Designing a minibinder against ribose 5-phosphate isomerase B

The target is bacterial ribose 5-phosphate isomerase B.

Target sequence: MKKIIIGSDKAGVDLKNTIAEFLKDNGIDYEDVGVMSSEDETKYPLVAEKLCKKIIDSEYKYNGILICGTGIGMSISANKFKGIHSTVCHDVYSAERAKLSNNTNVISLGQRVIGPEAAKVVIKRWLELDFKPSHSSANLEEIVKIEDENFKN

Starting binder: QTLTDDEYADLAYLAEQLLAIMYRAGGKKNEKKAGKIAELYQKFRASKNASDFYAFYNAWRKFIDENDF

In silico complex, binder last:
């Protein structure tokens, strides 16, 4: 299991804490980058930046979980970082394909959208799978080409 | 495991989506197998037990894997 970096804004703190406890209970190494309370007003793009920088600094060895109210802003923010491929997943099939087909290294969730027992099932599925090269891998190659063209040194 | 009402609602939400995905993914192509998985879904909805959810879920995963979806 890869080390997990987990983060949220104030809208996602409770779900983040539930997921962090789930990671601990399953012996999964993780780091919580905050926020640590619902009173912390740190904006979600700044939390996403902190998480993404840790993944990048690990040479992309870590995976990330980002939570906000809907998960949408977290994935948009994470995708601004070269080599970070993030999506929102609120069902098990999307989470499965996010890893198997799209090789995501970040998943995001919305505390207002998905309940904690469902979130644990979704996260578990994403964590237990590895990228499986297939005919759809050509699409990932095009995504990387687009990324390289738009994130110039 | 015995589910609280909230835990049941969470897992029931997932199960309903998984059932619908199964039929879109190829339930018509393999009606007998899809029908047996739907019976596991109904058993979970009736019992509200965690073990019945995971029985349905594991059968669903095998079906999706077999249909290369």
């Amino acid at each position: 299991m890869k080390k997990i970096i987990i983060g949220s804004d104030k809208a996602g703190v409770d779900l983040k804490n539930t997921i962090a406890e789930f990671l601990k209970d399953n012996g999964i190494d993780y780091e919580d980058v905050g926020v640590m309370s619902s009173e912390d007003e740190t904006k979600y793009p700044l939390v996403a930046e902190k998480l993404c920088k840790k993944i990048i600094d690990s040479e992309y060895k870590y995976n990330g979980i980002l939570i906000c109210g809907t998960g949408i802003g977290m994935s948009i923010s994470a995708n601004k970082f070269k080599g970070i491929h993030s999506t929102v997943c609120h069902d098990v099939y999307s989470a499965e394909r996010a890893k198997l087909s799209n090789n995501t290294n970040v998943i995001s969730l919305g505390q207002r959208v998905i309940g904690p027992e469902a979130a644990k099932v979704v996260i578990k599925r994403w964590l237990e799978l590895d990228f499986k090269p297939s005919h759809s891998s050509a699409n990932l190659e095009e995504i990387v080409k687009i990324e390289d063209e738009n994130f110039k040194n | 495991q015995t589910l609280t009402d909230d835990e049941y609602a969470d897992l029931a939400y997932l199960a309903e989506q998984l059932l619908a995905i199964m039929y879109r993914a190829g339930g018509k192509k393999n009606e007998k197998k899809a029908g047996k998985i739907a019976e596991l879904y109904q058993k979970f909805r009736a019992s509200k037990n965690a073990s019945d959810f995971y029985a349905f879920y594991n059968a669903w995963r095998k079906f999706i894997d077999e249909n290369d979806f």

Every structure and outcome here is a computer model's prediction, not a laboratory measurement.

1. What do phenylalanine in place of Leu14 and tyrosine in place of Asn67 do to the starting binder, our first template? Prediction: The effect is negative. On helix 1, Phe14 keeps leucine's contacts with target Val92, Ala118 and Val121 and adds Asp91 and Val122. On helix 3, Tyr67 only grazes target Tyr93. The phenylalanine may be too bulky, though either substitution could be responsible.

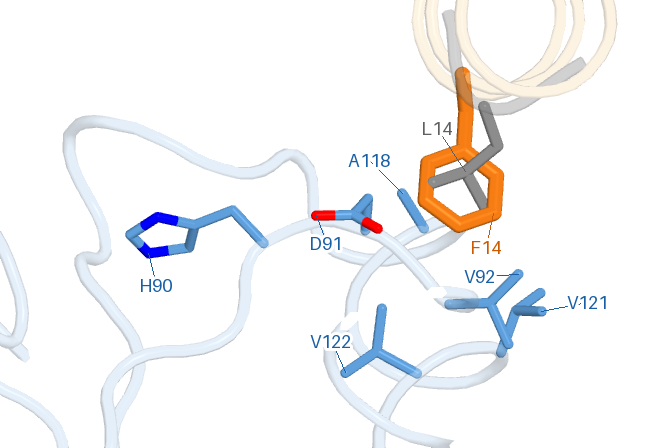
Phenylalanine (orange) in place of Leu14 (gray), with target residues including Val92, Ala118 and Val121 in blue. In every panel, a dashed line is a polar contact in that particular model; some don't hold up in repeat predictions, and the text doesn't count them.

2. How does tyrosine in place of Asp10 fare? Prediction: It strongly destabilizes the complex. Asp10, on helix 1, sits against target Gly115, Glu117 and Ala118 and hydrogen bonds to the Glu117 backbone. The mutant cannot be placed reliably, so its contacts are unknown, but a large ring plausibly fits poorly where a small carboxylate meets the start of a target helix.

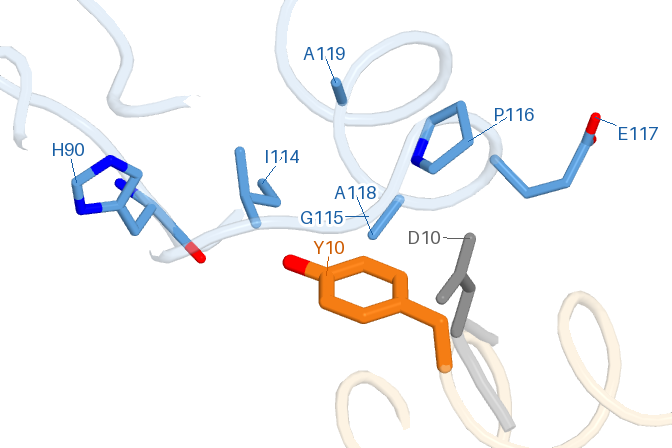
Tyrosine in place of Asp10, overlaid on the template's pose near target Gly115, Glu117 and Ala118.

3. What about proline in place of Tyr13? Prediction: The effect is negative. Tyrosine only brushes target His90 and proline makes no lasting contact, so lost packing explains little. Proline lacks the backbone hydrogen that a helix relies on, and probably disturbs helix 1.

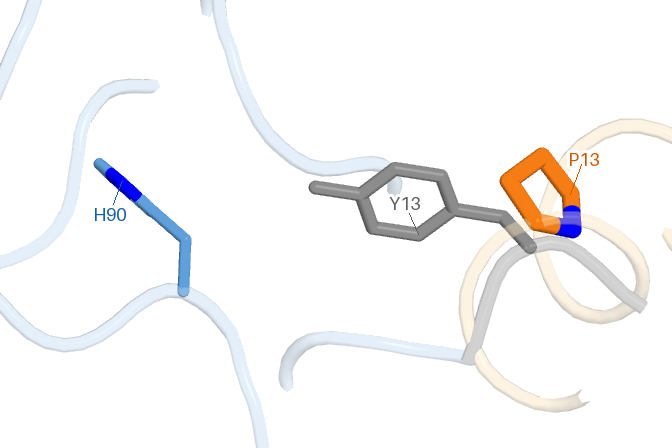
Proline in place of Tyr13, beside target His90.

4. What happens with methionine in place of Leu11 and glutamate in place of Leu18, both on helix 1? Prediction: The pair stabilizes the complex, and this mutant becomes the template. Met11 rests against target Glu117, as leucine does. Whereas Leu18 hardly reaches the target, Glu18 lies against Asp91 and Val92 and hydrogen bonds to the backbone of Val92 and Tyr93. Those bonds seem to outweigh repulsion from Asp91.

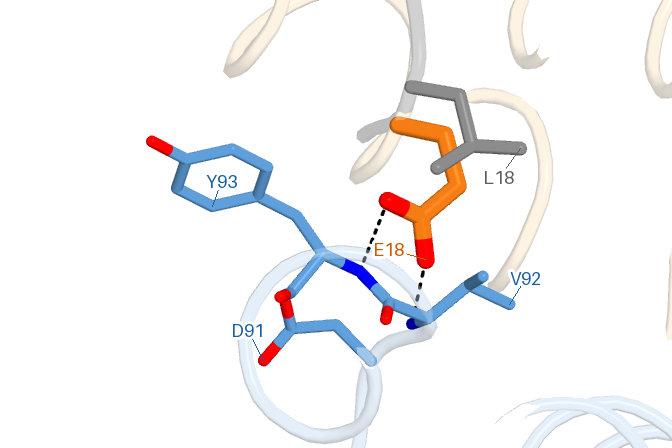
Glutamate in place of Leu18, with target Asp91, Val92 and Tyr93.

5. Does proline in place of Phe69, in the binder's tail, make a difference? Prediction: The effect is neutral, and the template stays. A backbone hydrogen bond to target Tyr93 disappears, and proline merely skims target Arg97. Binder Asp68 gains a salt bridge with that arginine, which may compensate.

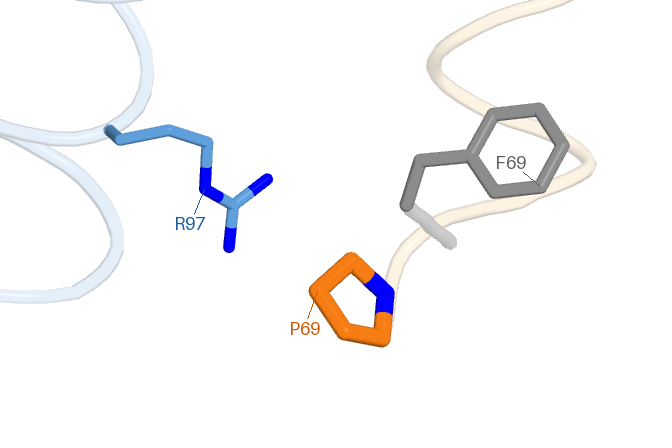
Proline in place of Phe69 near target Arg97, with the old binder overlaid on the new pose.

6. What does glutamine in place of Glu18 do? Prediction: It destabilizes the complex. Glutamine avoids the like charge of target Asp91 and still bonds to the Val92 backbone, but loses the Tyr93 bond and the packing against Asp91. A carboxylate offers two acceptor oxygens to an amide's one, which probably suits this stretch of backbone better.

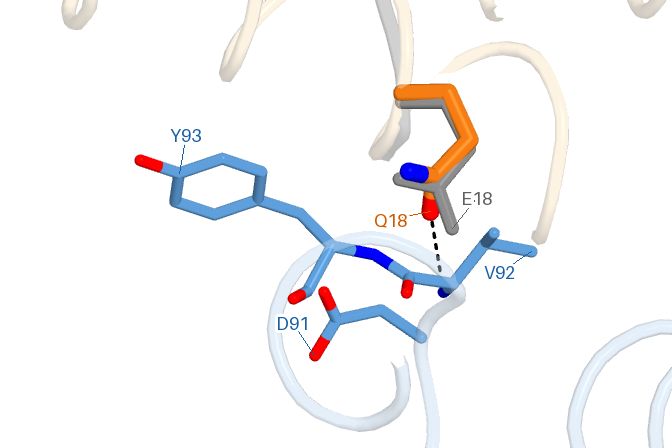
Glutamine in place of Glu18, with target Asp91, Val92 and Tyr93.

7. How do arginine in place of Glu7 and methionine in place of Leu14 fare? Prediction: The effect is strongly negative. On helix 1, Arg7 turns a like-charge encounter with target Glu117 into a salt bridge. However, Met14 lacks leucine's contact with target Val92, and binder Asp10 stops packing against Glu117. The blame cannot be divided, but an attractive charge pair evidently guarantees nothing.

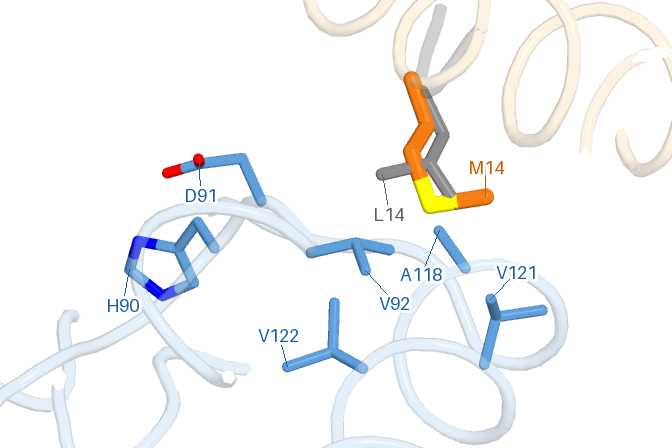
Methionine in place of Leu14, near target Val92, Ala118 and Val121.

8. What follows from glutamine in place of Asp10? Prediction: The complex is greatly destabilized. In this template, Asp10 bonds to the backbone of target Gly115, Glu117 and Ala118. Glutamine loses the Gly115 bond and the packing against Ala118, while binder Glu18 loses its bond to target Val92. The longer, neutral side chain may shift how helix 1 sits.

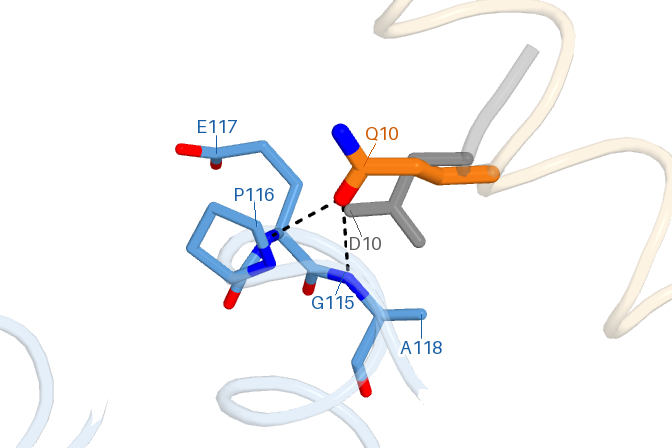
Glutamine in place of Asp10, with target Gly115 through Ala118.

9. What about valine in place of Ile64, on helix 3? Prediction: Stability is about the same, so isoleucine stays. Both branched side chains lean on target Tyr93, suggesting that isoleucine's extra carbon adds little.

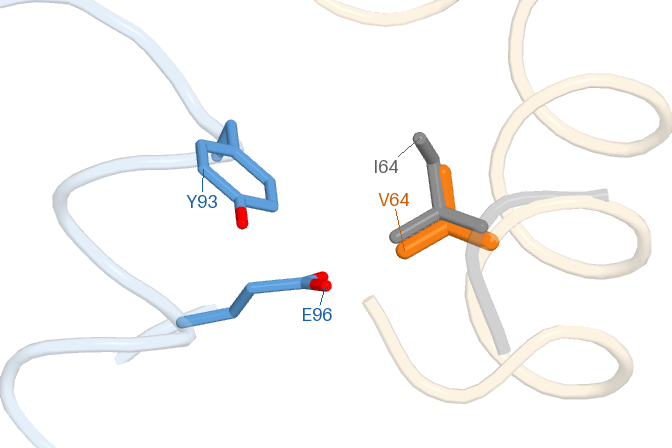
Valine in place of Ile64, beside target Tyr93 and Glu96.

10. What happens with aspartate in place of Glu7 and glutamate in place of Asp10? Prediction: The swap has a negative effect. Asp7 remains near the like charge of target Glu117. Glu10 keeps the backbone hydrogen bonds but no longer packs against target Ala118. Since the charges are unchanged, side-chain length probably matters at one or both positions.

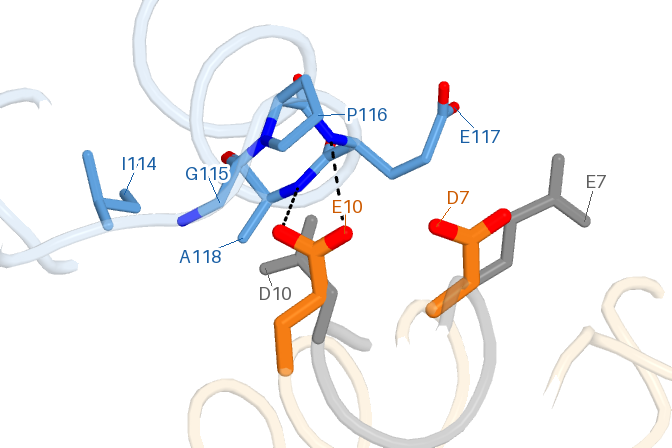
Glutamate in place of Asp10 and aspartate in place of Glu7, with target Ile114 through Ala118.

11. How does a mutant with tryptophan in place of Tyr57 and histidine in place of Phe69 behave? Prediction: It strongly destabilizes the complex. On helix 3, Trp57 keeps target Val92 but trades Val121 for Arg125, while His69 loses the backbone bond to target Tyr93. Contacts along helix 1 also rearrange, perhaps because the larger ring nudges the binder, though neither substitution is tested alone.

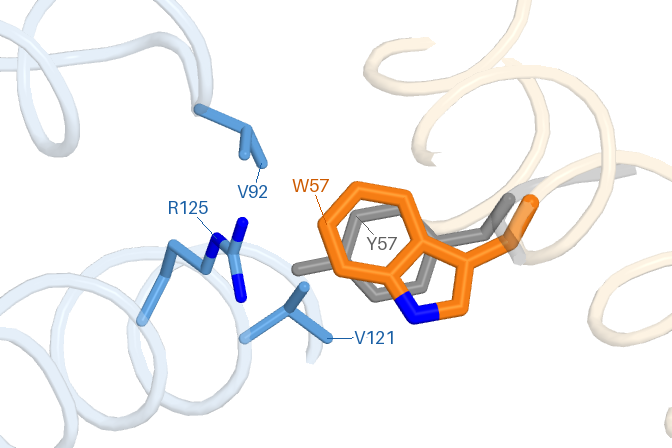
Tryptophan in place of Tyr57, with target Val92, Val121 and Arg125.

12. What do methionine in place of Glu7 and leucine in place of Tyr57 bring? Prediction: There is little net change, and neither is kept. Met7 touches target Glu117 without the charge repulsion, while Leu57 holds target Val92 but lets go of Val121. A gain and a loss may cancel, or both may be unimportant.

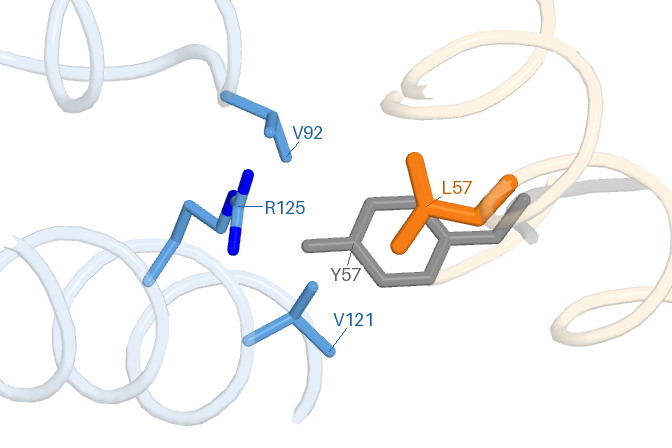
Leucine in place of Tyr57, with target Val92, Val121 and Arg125.

13. How does alanine in place of Leu14 fare? Prediction: The effect is negative. Leucine spans target Val92, Ala118 and Val121, whereas alanine scarcely reaches Ala118. With no other substitution involved, this suggests that covering the hydrophobic patch matters.

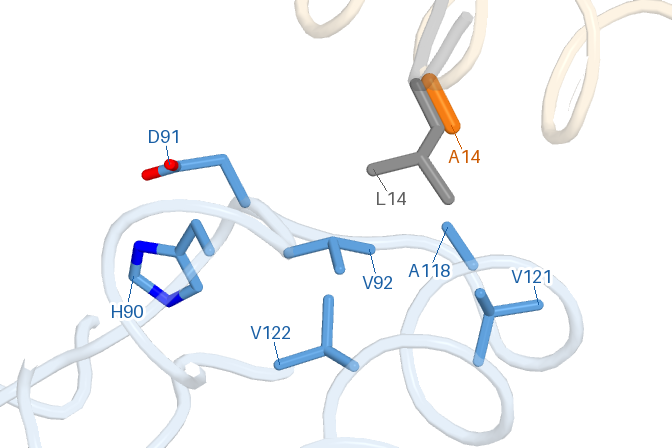
Alanine in place of Leu14, near target Val92, Ala118 and Val121.

14. What does histidine in place of Gln17, on helix 1, do? Prediction: The effect is neutral, leaving the template as it is. Neither side chain holds a lasting contact with the target. Binder Asp10 loses its bonds to target Gly115 and Ala118, apparently at little cost.

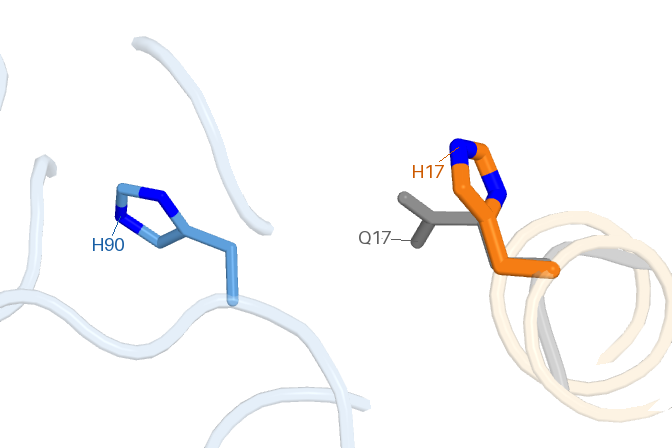
Histidine in place of Gln17, with target His90.

15. What comes of lysine in place of Gln17 and proline in place of Arg61? Prediction: Together they destabilize the complex. Lys17 reaches target Asp91, but Pro61 gives up arginine's packing against target Arg125 and its salt bridge with Glu128. Proline may also distort helix 3, making it the likelier cause, although the pair leaves that unproven.

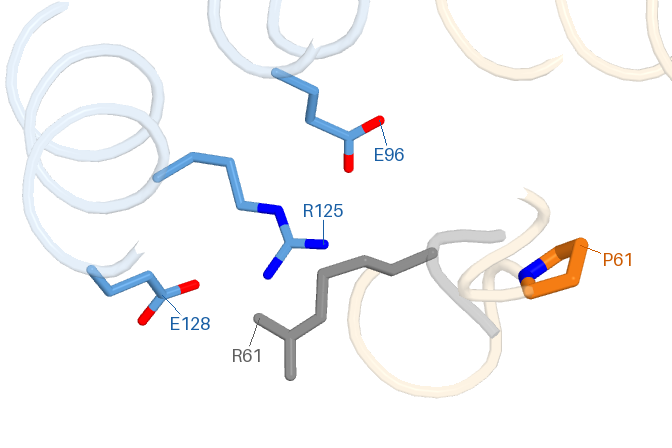
Proline in place of Arg61, with target Glu96, Arg125 and Glu128.

16. What about asparagine in place of Met11 and tyrosine in place of Ile21, both on helix 1? Prediction: The effect is strongly negative. The short, polar Asn11 nearly loses touch with target Glu117. Tyr21 adds a hydrogen bond to target Tyr93, but both it and binder Glu18 stop packing against target Asp91. Poorer packing at either substituted site could outweigh the new bond.

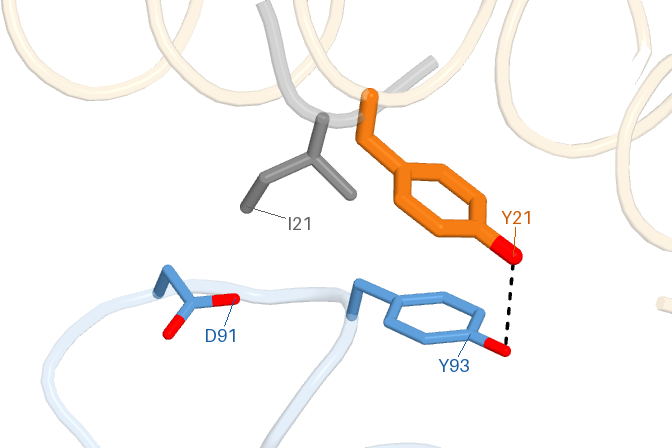
Tyrosine in place of Ile21, with target Asp91 and Tyr93.

17. What happens with leucine in place of Met11? Prediction: Restoring the original residue has a positive effect, and this mutant becomes the template. Both side chains rest against target Glu117, and binder Asp10 actually loses its bonds to target Gly115 and Ala118, so the contacts do not explain the gain.

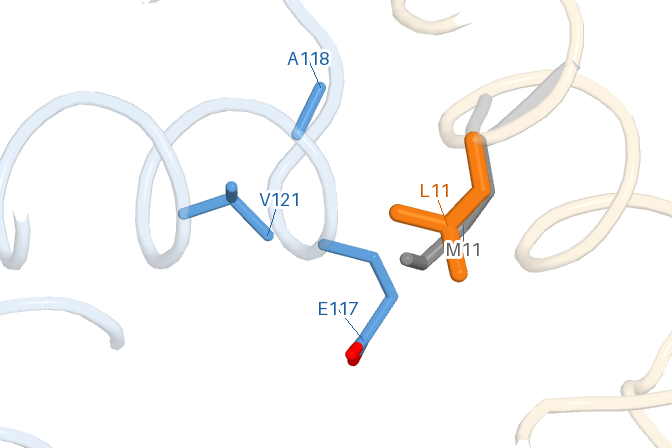
Leucine in place of Met11, with target Glu117, Ala118 and Val121.

The best design overall is mutant 17: QTLTDDEYADLAYLAEQELAIMYRAGGKKNEKKAGKIAELYQKFRASKNASDFYAFYNAWRKFIDENDF

Its only difference from the start is glutamate in place of Leu18, so that substitution alone is predicted to stabilize the complex greatly. The model is confident about this interface.

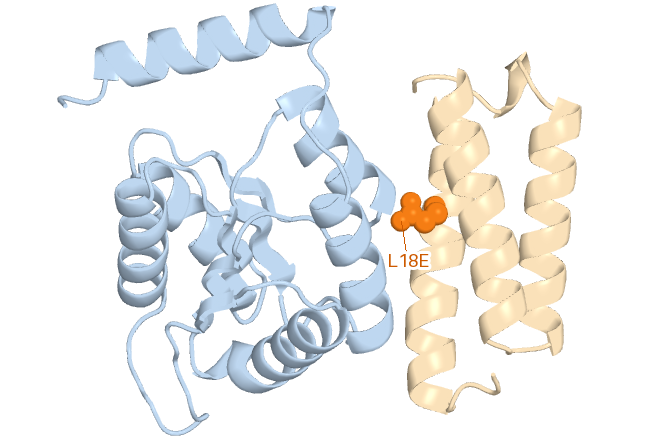
The final complex, with the target pale blue, the binder pale orange and the substituted Glu18 side chain as orange spheres.

What does this target want from a binder? The predictions favor two carboxylates on helix 1, each meeting backbone at the start of a target helix, where exposed amide groups typically welcome negative charge. Asp10 bonds to target Glu117, and Glu18 to target Val92 and Tyr93. Glutamine is a poorer choice at both positions.

Between them, the predictions favor a medium-sized hydrophobic side chain, Leu14, over target Val92, Ala118 and Val121. Leucine is also preferred to methionine at position 11. Binder Ile21, Phe53, Tyr57, Trp60 and Ile64 extend the packing across target Val92, Tyr93 and Val121, with valine tolerated at position 64. Binder Arg61, Asp65 and Asp68 add modelled salt bridges to target Glu128, Arg125 and Lys132, respectively, though none is tested alone.

The predictions argue against proline within the helices, longer side chains at position 10 and alanine at position 14. Larger aromatic residues at positions 14, 21 and 57 also look risky, although that evidence comes only from paired substitutions.